Side-chain replacements in a minibinder against a gammaproteobacterial McbG-like protein

Target, the McbG-like protein: MVGIDWTSINWPSYHADFELSFKHCVLNDNSFFGLTLNNLHLEECKMHDVDFREGDFTESNIIYCDLTGAQFMKSNLQGCDFTESSNYAINPFENNIKEAKFSRWEAFSLLECMGIELVD

Starting binder, 70 residues: SEEELKEAAQNALDGAKLAIKIILGEDGEPDAKKRREQLKERLKKKAEEIKKESPEIGAEFVERMEELLN

Predicted starting complex, target first:
């Protein structure tokens, strides 16, 4: 499902039992710009250049995913699980990452996004 | 807007708390002291940006930043 613009769908904004799940999918170039998709489940997906900007994705699981070029800006990622996901560049100063989980080695990318230079 | 500025300030503090958790959990790590100093400098720069838009929000940010770093 490459290049899908999910912003064109009329999402039910008040259904607490709504859950969108993708496993083993290629979602390259998809856009979730400005959407509220809480408890999203993405597992073992390739998500190159996916647009997650200005969205609310609280409590979502984004695990074992390749996030090369994925864009996160002004997004609510509170409580998200990024365990075992790779190649993301999430600036904590521009996104809400409160209570989010990151794998230890990939967490250093967060420092780089904050302008903290890692030598060695 | 004032609401956007408060959100940006809160995100910066939450990001700094995460950075400290990574650093503090590895107190014996090489470069831990250097990373903490870099974080302090980056937060001071952010504080100046916030103060330009709102001295009141900037002052609160500095107070919370100092509590977090001490």
């Amino acid at each position: 499902m490459v290049g899908i613009d999910w912003t064109s769908i009329n999402w039910p904004s008040y259904h607490a039992d709504f859950e969108l799940s993708f496993k083993h999918c290629v979602l390259n170039d998809n856009s979730f710009f400005g959407l509220t998709l809480n408890n999203l489940h993405l597992e073992e997906c390739k998500m190159h250049d996916v647009d997650f900007r200005e969205g609310d994705f609280t409590e979502s699981n984004i695990i074992y995913c390749d996030l090369t070029g994925a864009q996160f800006m002004k997004s609510n990622l509170q409580g998200c699980d990024f365990t075992e996901s790779s190649n993301y560049a999430i600036n904590p100063f521009e996104n809400n990452i409160k209570e989010a989980k990151f794998s230890r080695w990939e967490a250093f990318s967060l420092l780089e996004c904050m302008g903290i230079e890692l030598v060695d | 807007s004032e609401e956007e500025l408060k959100e940006a300030a809160q995100n910066a503090l939450d990001g700094a708390k995460l950075a400290i958790k990574i650093i503090l959990g590895e107190d014996g790590e090489p470069d831990a002291k250097k990373r903490r100093e870099q974080l302090k400098e980056r937060l001071k720069k952010k504080a100046e940006e916030i103060k330009k838009e709102s001295p009141e929000i900037g002052a609160e940010f500095v107070e919370r930043m100092e509590e977090l770093l001490n």

The site comprised helical and loop residues near the end of the target sequence. The binder's first helix initially lay against target F93, N95, N96, F102, A107, F108 and L110, its connecting loop met R104, and its second helix met F93, I116 and E117. All residues numbered above 70 belong to the target, and the others named here to the binder.

No binder was made or tested; all structures and binding effects were computed. Each variant was built from and compared with the baseline, the best design up to that point.

What L18→I, R35→Y and R42→Q did to predicted binding was strengthen it greatly. In the second helix, R35 had only grazed the target, whereas Y35 lay against F108, I116, L118 and V119 and hydrogen-bonded to the V119 backbone. Q42 kept F93 and added M114 and G115, while I18 in the first helix exchanged F102 and L110 for I97. An aromatic ring plausibly suited the nonpolar patch better than arginine, although no replacement was isolated. All three entered the baseline.

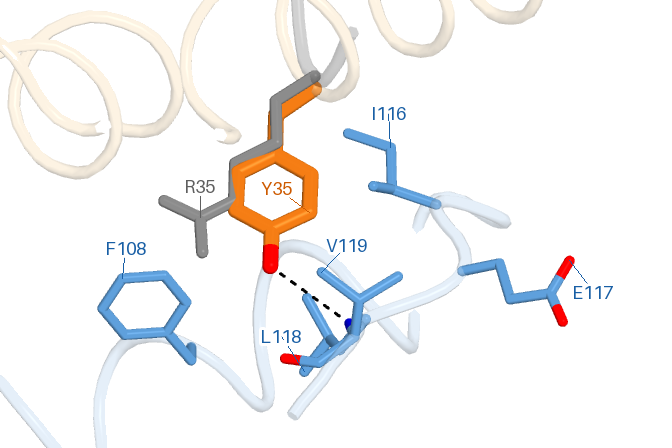
R35→Y beside target F108 and I116 to V119, with the old side chain gray, the new one orange and target residues blue. Dashes in these pictures mark polar contacts in a single prediction; the text counts only contacts that most of the models share.

L39→G with K46→N was expected to weaken binding severely. In the second helix, L39 had rested on target M114 and I116, and K46 had brushed F93. The variant could not be placed reliably and was dropped. Glycine may have cost both nonpolar contact and helix stability.

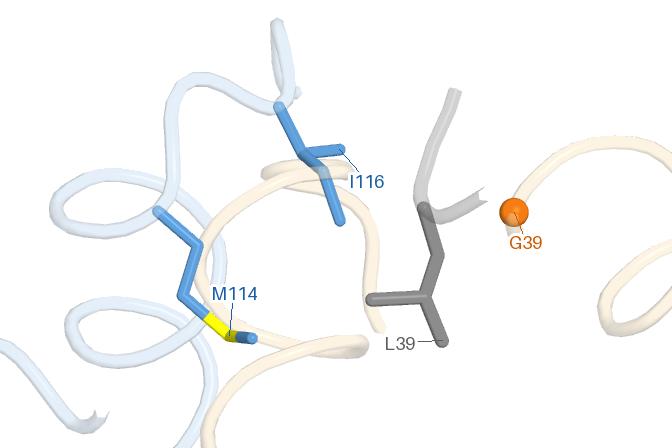
L39→G laid onto the earlier design's pose, with target M114 and I116.

Assuming the binder acquired A12→Q and D31→Y, the complex was predicted to be far less stable. A12 in the first helix had touched target F93, and D31 in the loop had touched V119. Either larger side chain might have crowded its neighbor, but no dependable bound structure emerged to show this. The baseline stood.

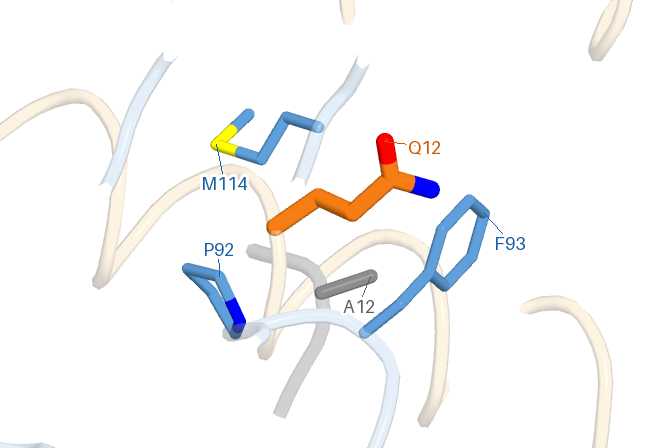
A12→Q with target P92, F93 and M114.

The effect of G25→S was to leave predicted binding about as it was. At the end of the first helix, glycine and serine both only skimmed target R104, so the hydroxyl apparently had little to engage. Glycine was retained.

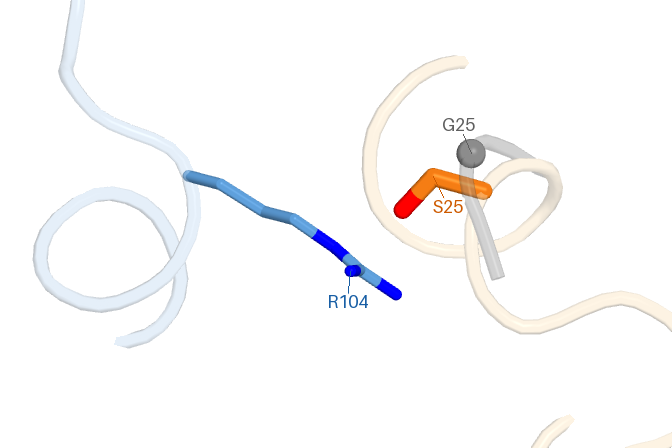
G25→S with target R104.

The expectation for D14→Q with Q38→H was much weaker binding. D14 in the first helix had contacted target K98, while Q38 in the second had lain on I116 and hydrogen-bonded to the E117 backbone. A rigid histidine ring might not reproduce that bond, though the variant's placement was too uncertain to tell. Neither replacement was kept.

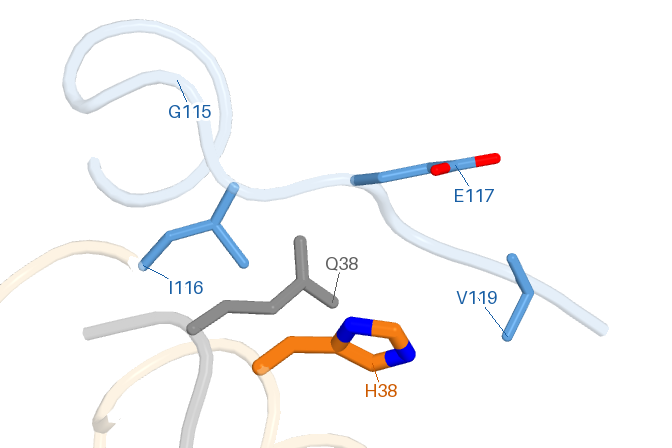
Q38→H with target G115, I116, E117 and V119.

With I22→L and Y35→R, the modelled complex was less stable. I22 in the first helix had nestled among target A107, F108, L110 and L111; in a shifted binder, L22 met F102, R104 and A107, with a backbone hydrogen bond to R104. R35 formed a salt bridge with D120 but gave up the tyrosine's packing and hydrogen bond, and binder E26 lost its salt bridge to R104. The new polar contacts seemingly did not repay these losses, and the variant was set aside.

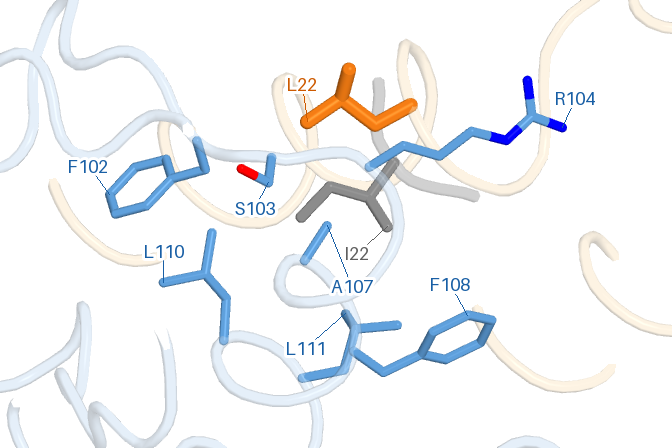
I22→L with target F102, R104, A107, F108, L110 and L111.

What N11→V and K34→R did to computed binding was strengthen it. V11 in the first helix touched target N95 and N96, as asparagine had. R34 in the second helix just reached V119, where lysine had held no lasting contact. Elsewhere, binder K46 gained a salt bridge with E94, while Y35 lost F108 and L39 lost M114. These mixed changes did not clearly explain the gain. Both replacements were carried forward.

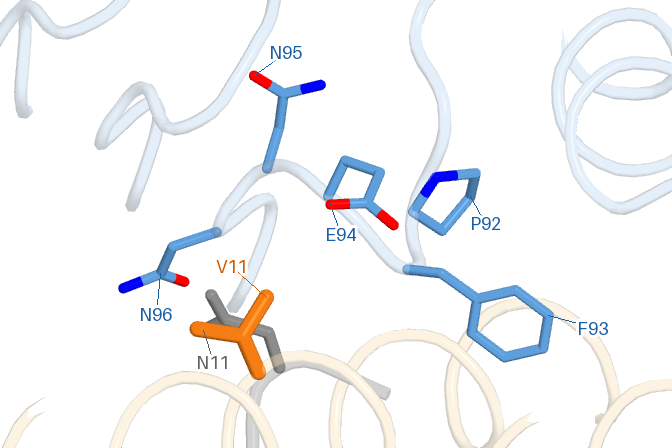
N11→V with target P92 to N96.

G15→M with Y35→I was expected to weaken binding sharply. G15 in the first helix had sat close to target P92 and M114, perhaps with too little room for methionine. Isoleucine also lacked the hydroxyl with which Y35 presumably reached the V119 backbone. No credible arrangement of the complex was found, and the baseline was unchanged.

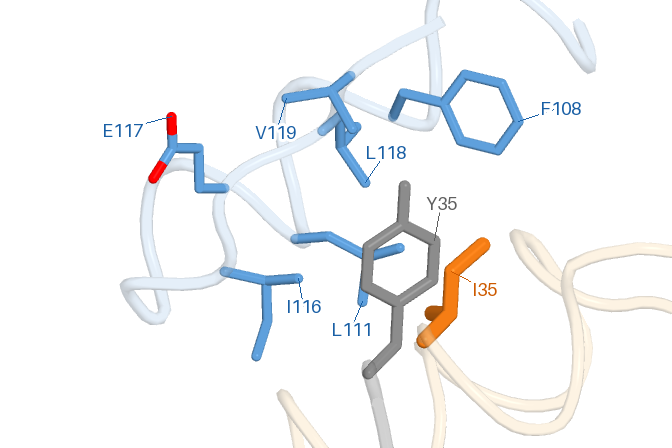
Y35→I with target F108, I116, L118 and V119.

Once the binder carried A16→L and E26→V, the complex was predicted to be much less stable. L16 in the first helix pressed on target M114, which alanine had only brushed, and V26 in the loop lost the glutamate's contact with F108. The binder shifted, moving V11 from N95 and N96 to P92 and F93 and taking A19 off M114. Added bulk may have displaced the helix. The pair was discarded.

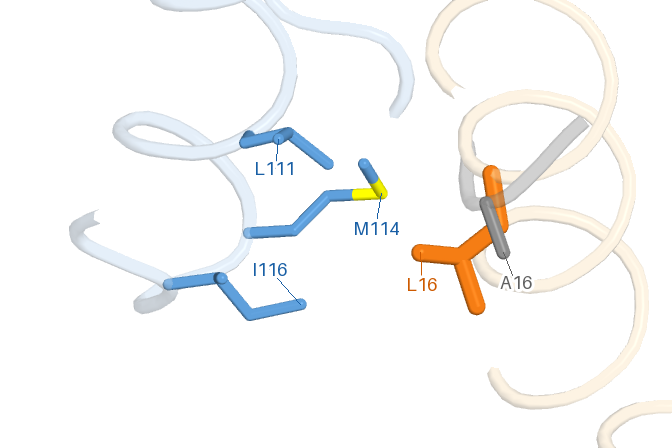
A16→L with target L111, M114 and I116, the old binder laid onto the new pose.

The effect of L39→I and Q42→H on predicted binding was to weaken it greatly. These second-helix positions had covered target I116 (from L39) and F93, M114 and G115 (from Q42). Branching near the backbone or a stiff ring may have fitted poorly, but the variant gave no trustworthy structure and was not adopted.

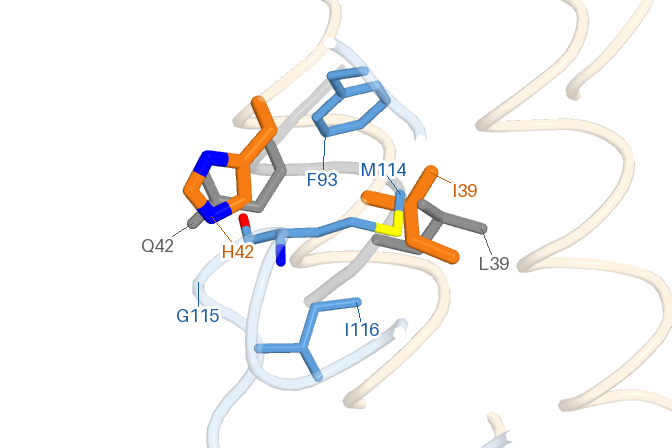
Q42→H and L39→I with target F93, M114, G115 and I116.

The expectation for A12→I with G15→R was far weaker binding. In the first helix, I12 still touched target F93, and R15 went well beyond glycine, contacting P92, F93 and N96 and hydrogen-bonding to the P92 and N95 backbones. However, binder V11 lost N95 and N96, and L39 lost I116. The larger residues seemed to win contacts at the expense of the surrounding fit, and neither was retained.

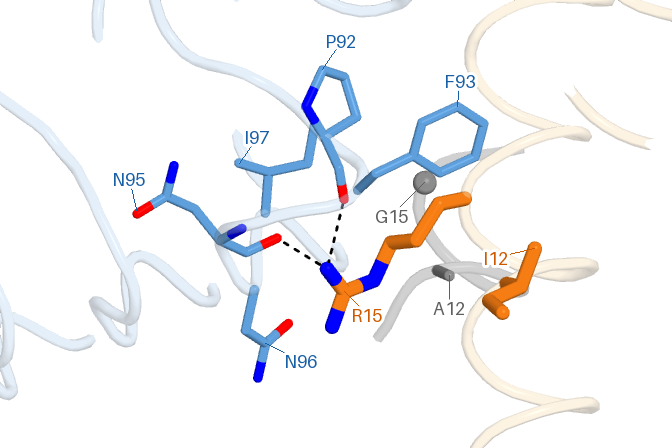
G15→R and A12→I with target P92, F93, N95, N96 and I97.

Assuming the binder acquired A12→F, I18→Q and Q38→L, the computed complex was far less stable. The replacements put bulk beside target F93, set a polar group where I18 had met I97, and removed the amide that had lain by the E117 backbone. Any of these could have been responsible, and the bound geometry was unresolved. The baseline stood.

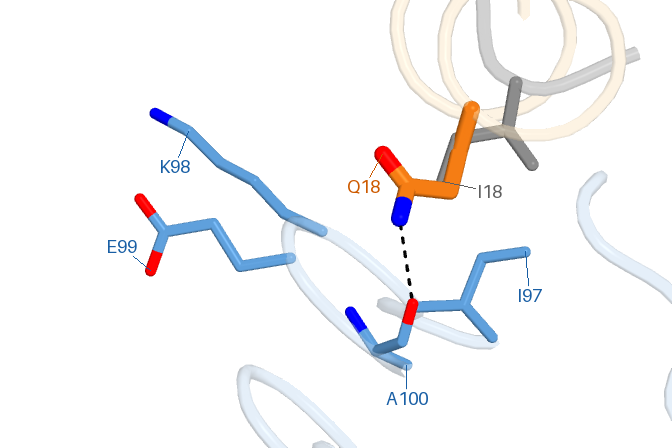
I18→Q with target I97, K98, E99 and A100.

What I23→Y and Q42→M did to predicted binding was weaken it severely. I23 in the first helix had rested on target L111, and Q42 on F93, M114 and G115. Tyrosine may have been too large for its place, but without a reliable structure or separate variants the cause remained open. Both were dropped.

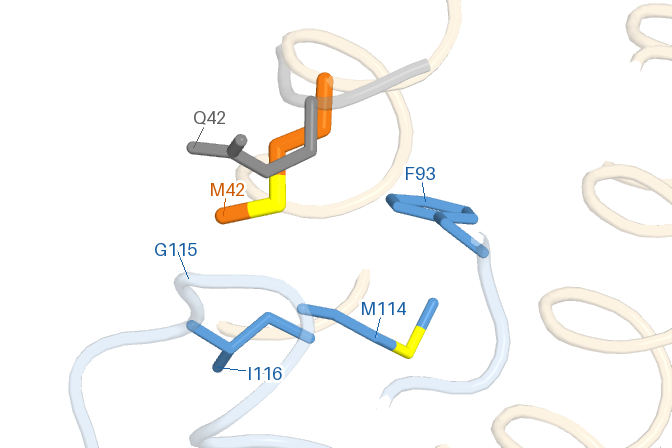
Q42→M with target F93, M114, G115 and I116.

Y35→L alone was expected to weaken binding. Tyrosine had packed against target I116 and L118 and bonded to the V119 backbone, whereas leucine only grazed I116, E117 and L118. A new hydrogen bond from binder R34 to the E117 backbone did not compensate. Nonpolar character alone thus appeared insufficient without the tyrosine's reach or hydroxyl, and Y35 stayed.

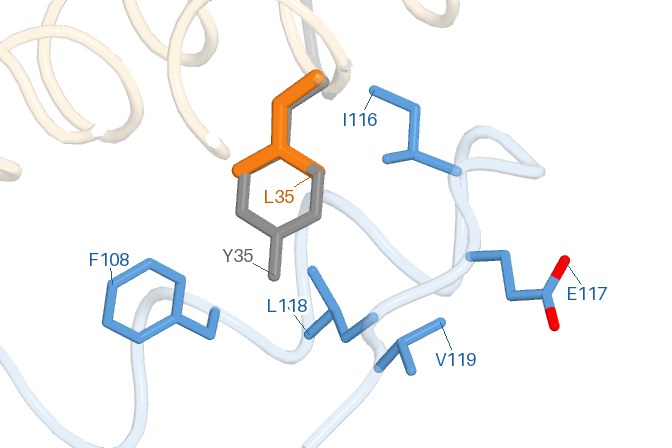
Y35→L with target F108 and I116 to V119.

With V11→N and I22→V, the modelled complex was about as stable as before. N11 kept target N95 and N96, and V22 kept A107, F108 and L111 while losing L110. Binder K46 lost its salt bridge, but I18, Y35 and L39 gained nonpolar contacts, possibly balancing the losses. Valine, branched like isoleucine, seemed an adequate substitute, though the baseline was not changed.

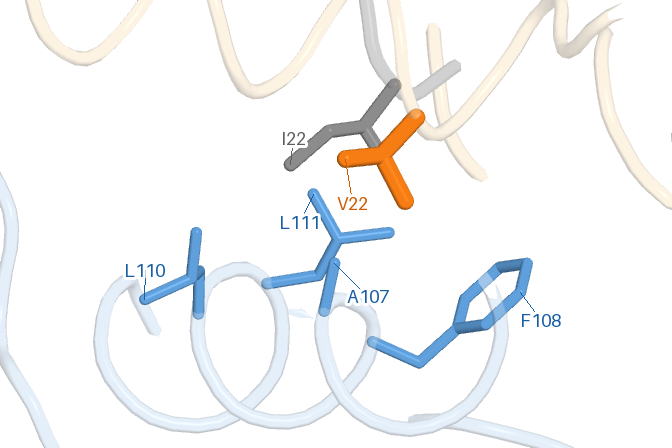
I22→V with target A107, F108, L110 and L111.

The effect of A16→G on computed binding was to weaken it greatly. Alanine had made only marginal contact with target M114, so lost contact hardly explained the result, and the variant had no well-defined placement. Glycine may have loosened the first helix or the binder's own core. Alanine was kept.

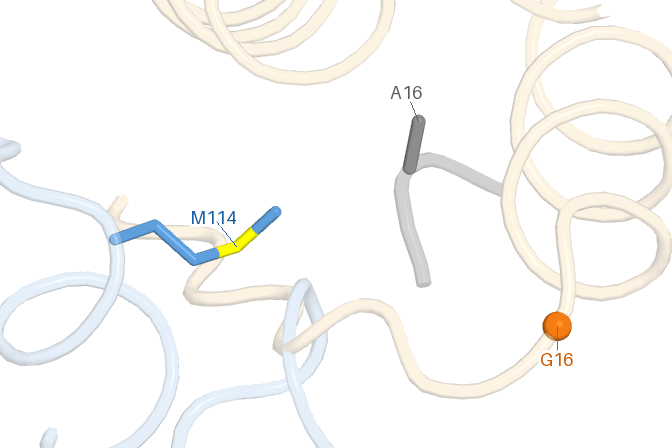
A16→G laid onto the earlier design's pose, with target M114.

E26→N with D31→N was expected to strengthen binding. The loop residues kept their respective partners, target F108 and V119, while binder R34 settled onto V119 and Y35 regained packing with F108 and V119. Removing negative charge may have eased the approach to a target segment bearing E117 and D120, although the replacements were not separated. Both joined the baseline.

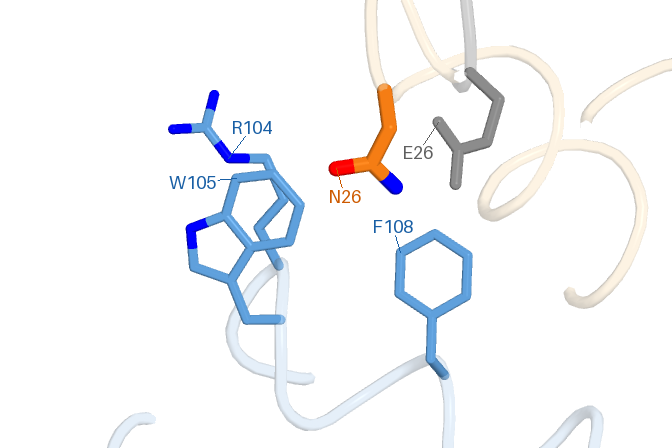
E26→N with target R104, W105 and F108.

Once the binder carried I18→W, the complex was predicted to be more stable. Isoleucine had reached only target I97, whereas tryptophan spanned P92, I97, F102, A107 and L110. Its broad ring probably filled this nonpolar surface more completely. Binder L39 also gained F93, although A12 lost F93 and I22 lost L110 and L111. W18 was carried forward.

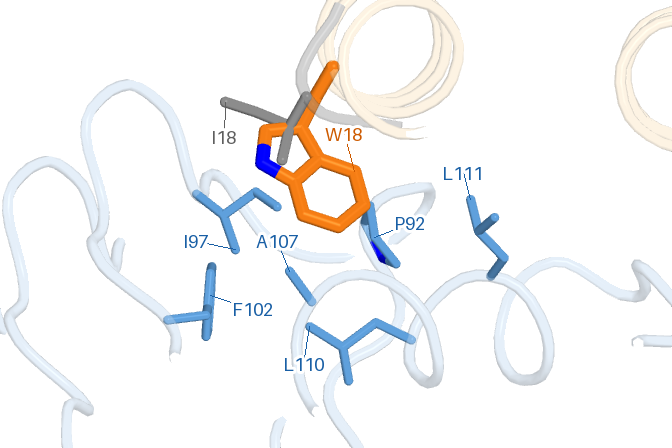
I18→W with target P92, I97, F102, A107, L110 and L111.

What Q42→L did to predicted binding was leave it essentially unchanged. Leucine kept target F93 and G115 but not M114, and binder L39 lost I116. The glutamine amide therefore appeared dispensable, but leucine offered no clear advantage and Q42 remained.

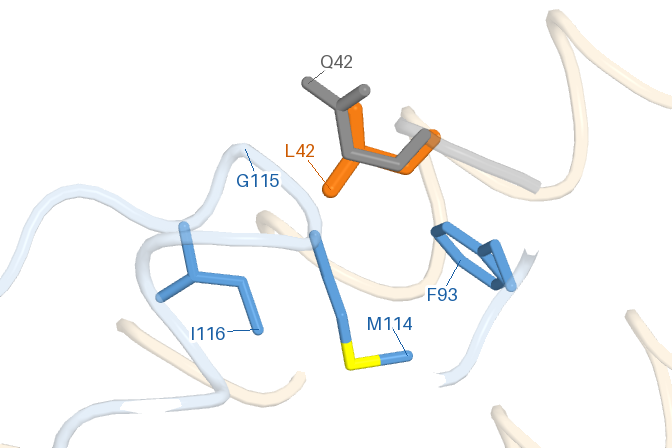
Q42→L with target F93, M114, G115 and I116.

The best design overall carried N11→V, L18→W, E26→N, D31→N, K34→R, R35→Y and R42→Q. Its interface was modelled with confidence, and it was predicted to bind far better than the starting binder.

Final binder: SEEELKEAAQVALDGAKWAIKIILGNDGEPNAKRYREQLKEQLKKKAEEIKKESPEIGAEFVERMEELLN

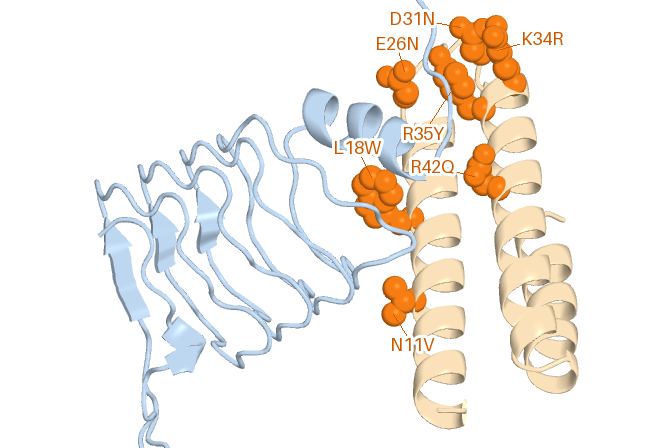
The whole final complex, with the target pale blue, the binder pale orange and side chains that differ from the start as orange spheres.

Against this target, the predictions favored an aromatic anchor on each binder helix, each supported by a single-replacement comparison. Tryptophan at 18 covered the nonpolar surface around target I97, F102 and L110, and tyrosine at 35 covered F108, I116, L118 and V119 while bonding to the V119 backbone. Around them, the favored design placed A19 on M114, isoleucine at 22 on A107 and F108 (valine also seemed tolerated), I23 on L111, and L39 and L43 on F93. Q38 supplied a hydrogen bond to the E117 backbone and K46 a salt bridge to E94, though neither was varied alone. Position 42 accepted glutamine or leucine, position 11 appeared to accept valine or asparagine, and neutral amides at 26 and 31 were jointly preferred to acids.

The predictions most directly disfavored glycine at 16 and leucine at 35. With less certainty, because the replacements came in combination, they also argued against bulky side chains at 12, 15 and 16, where the first helix ran close to the target, and against disturbing I23, Q38 or L39.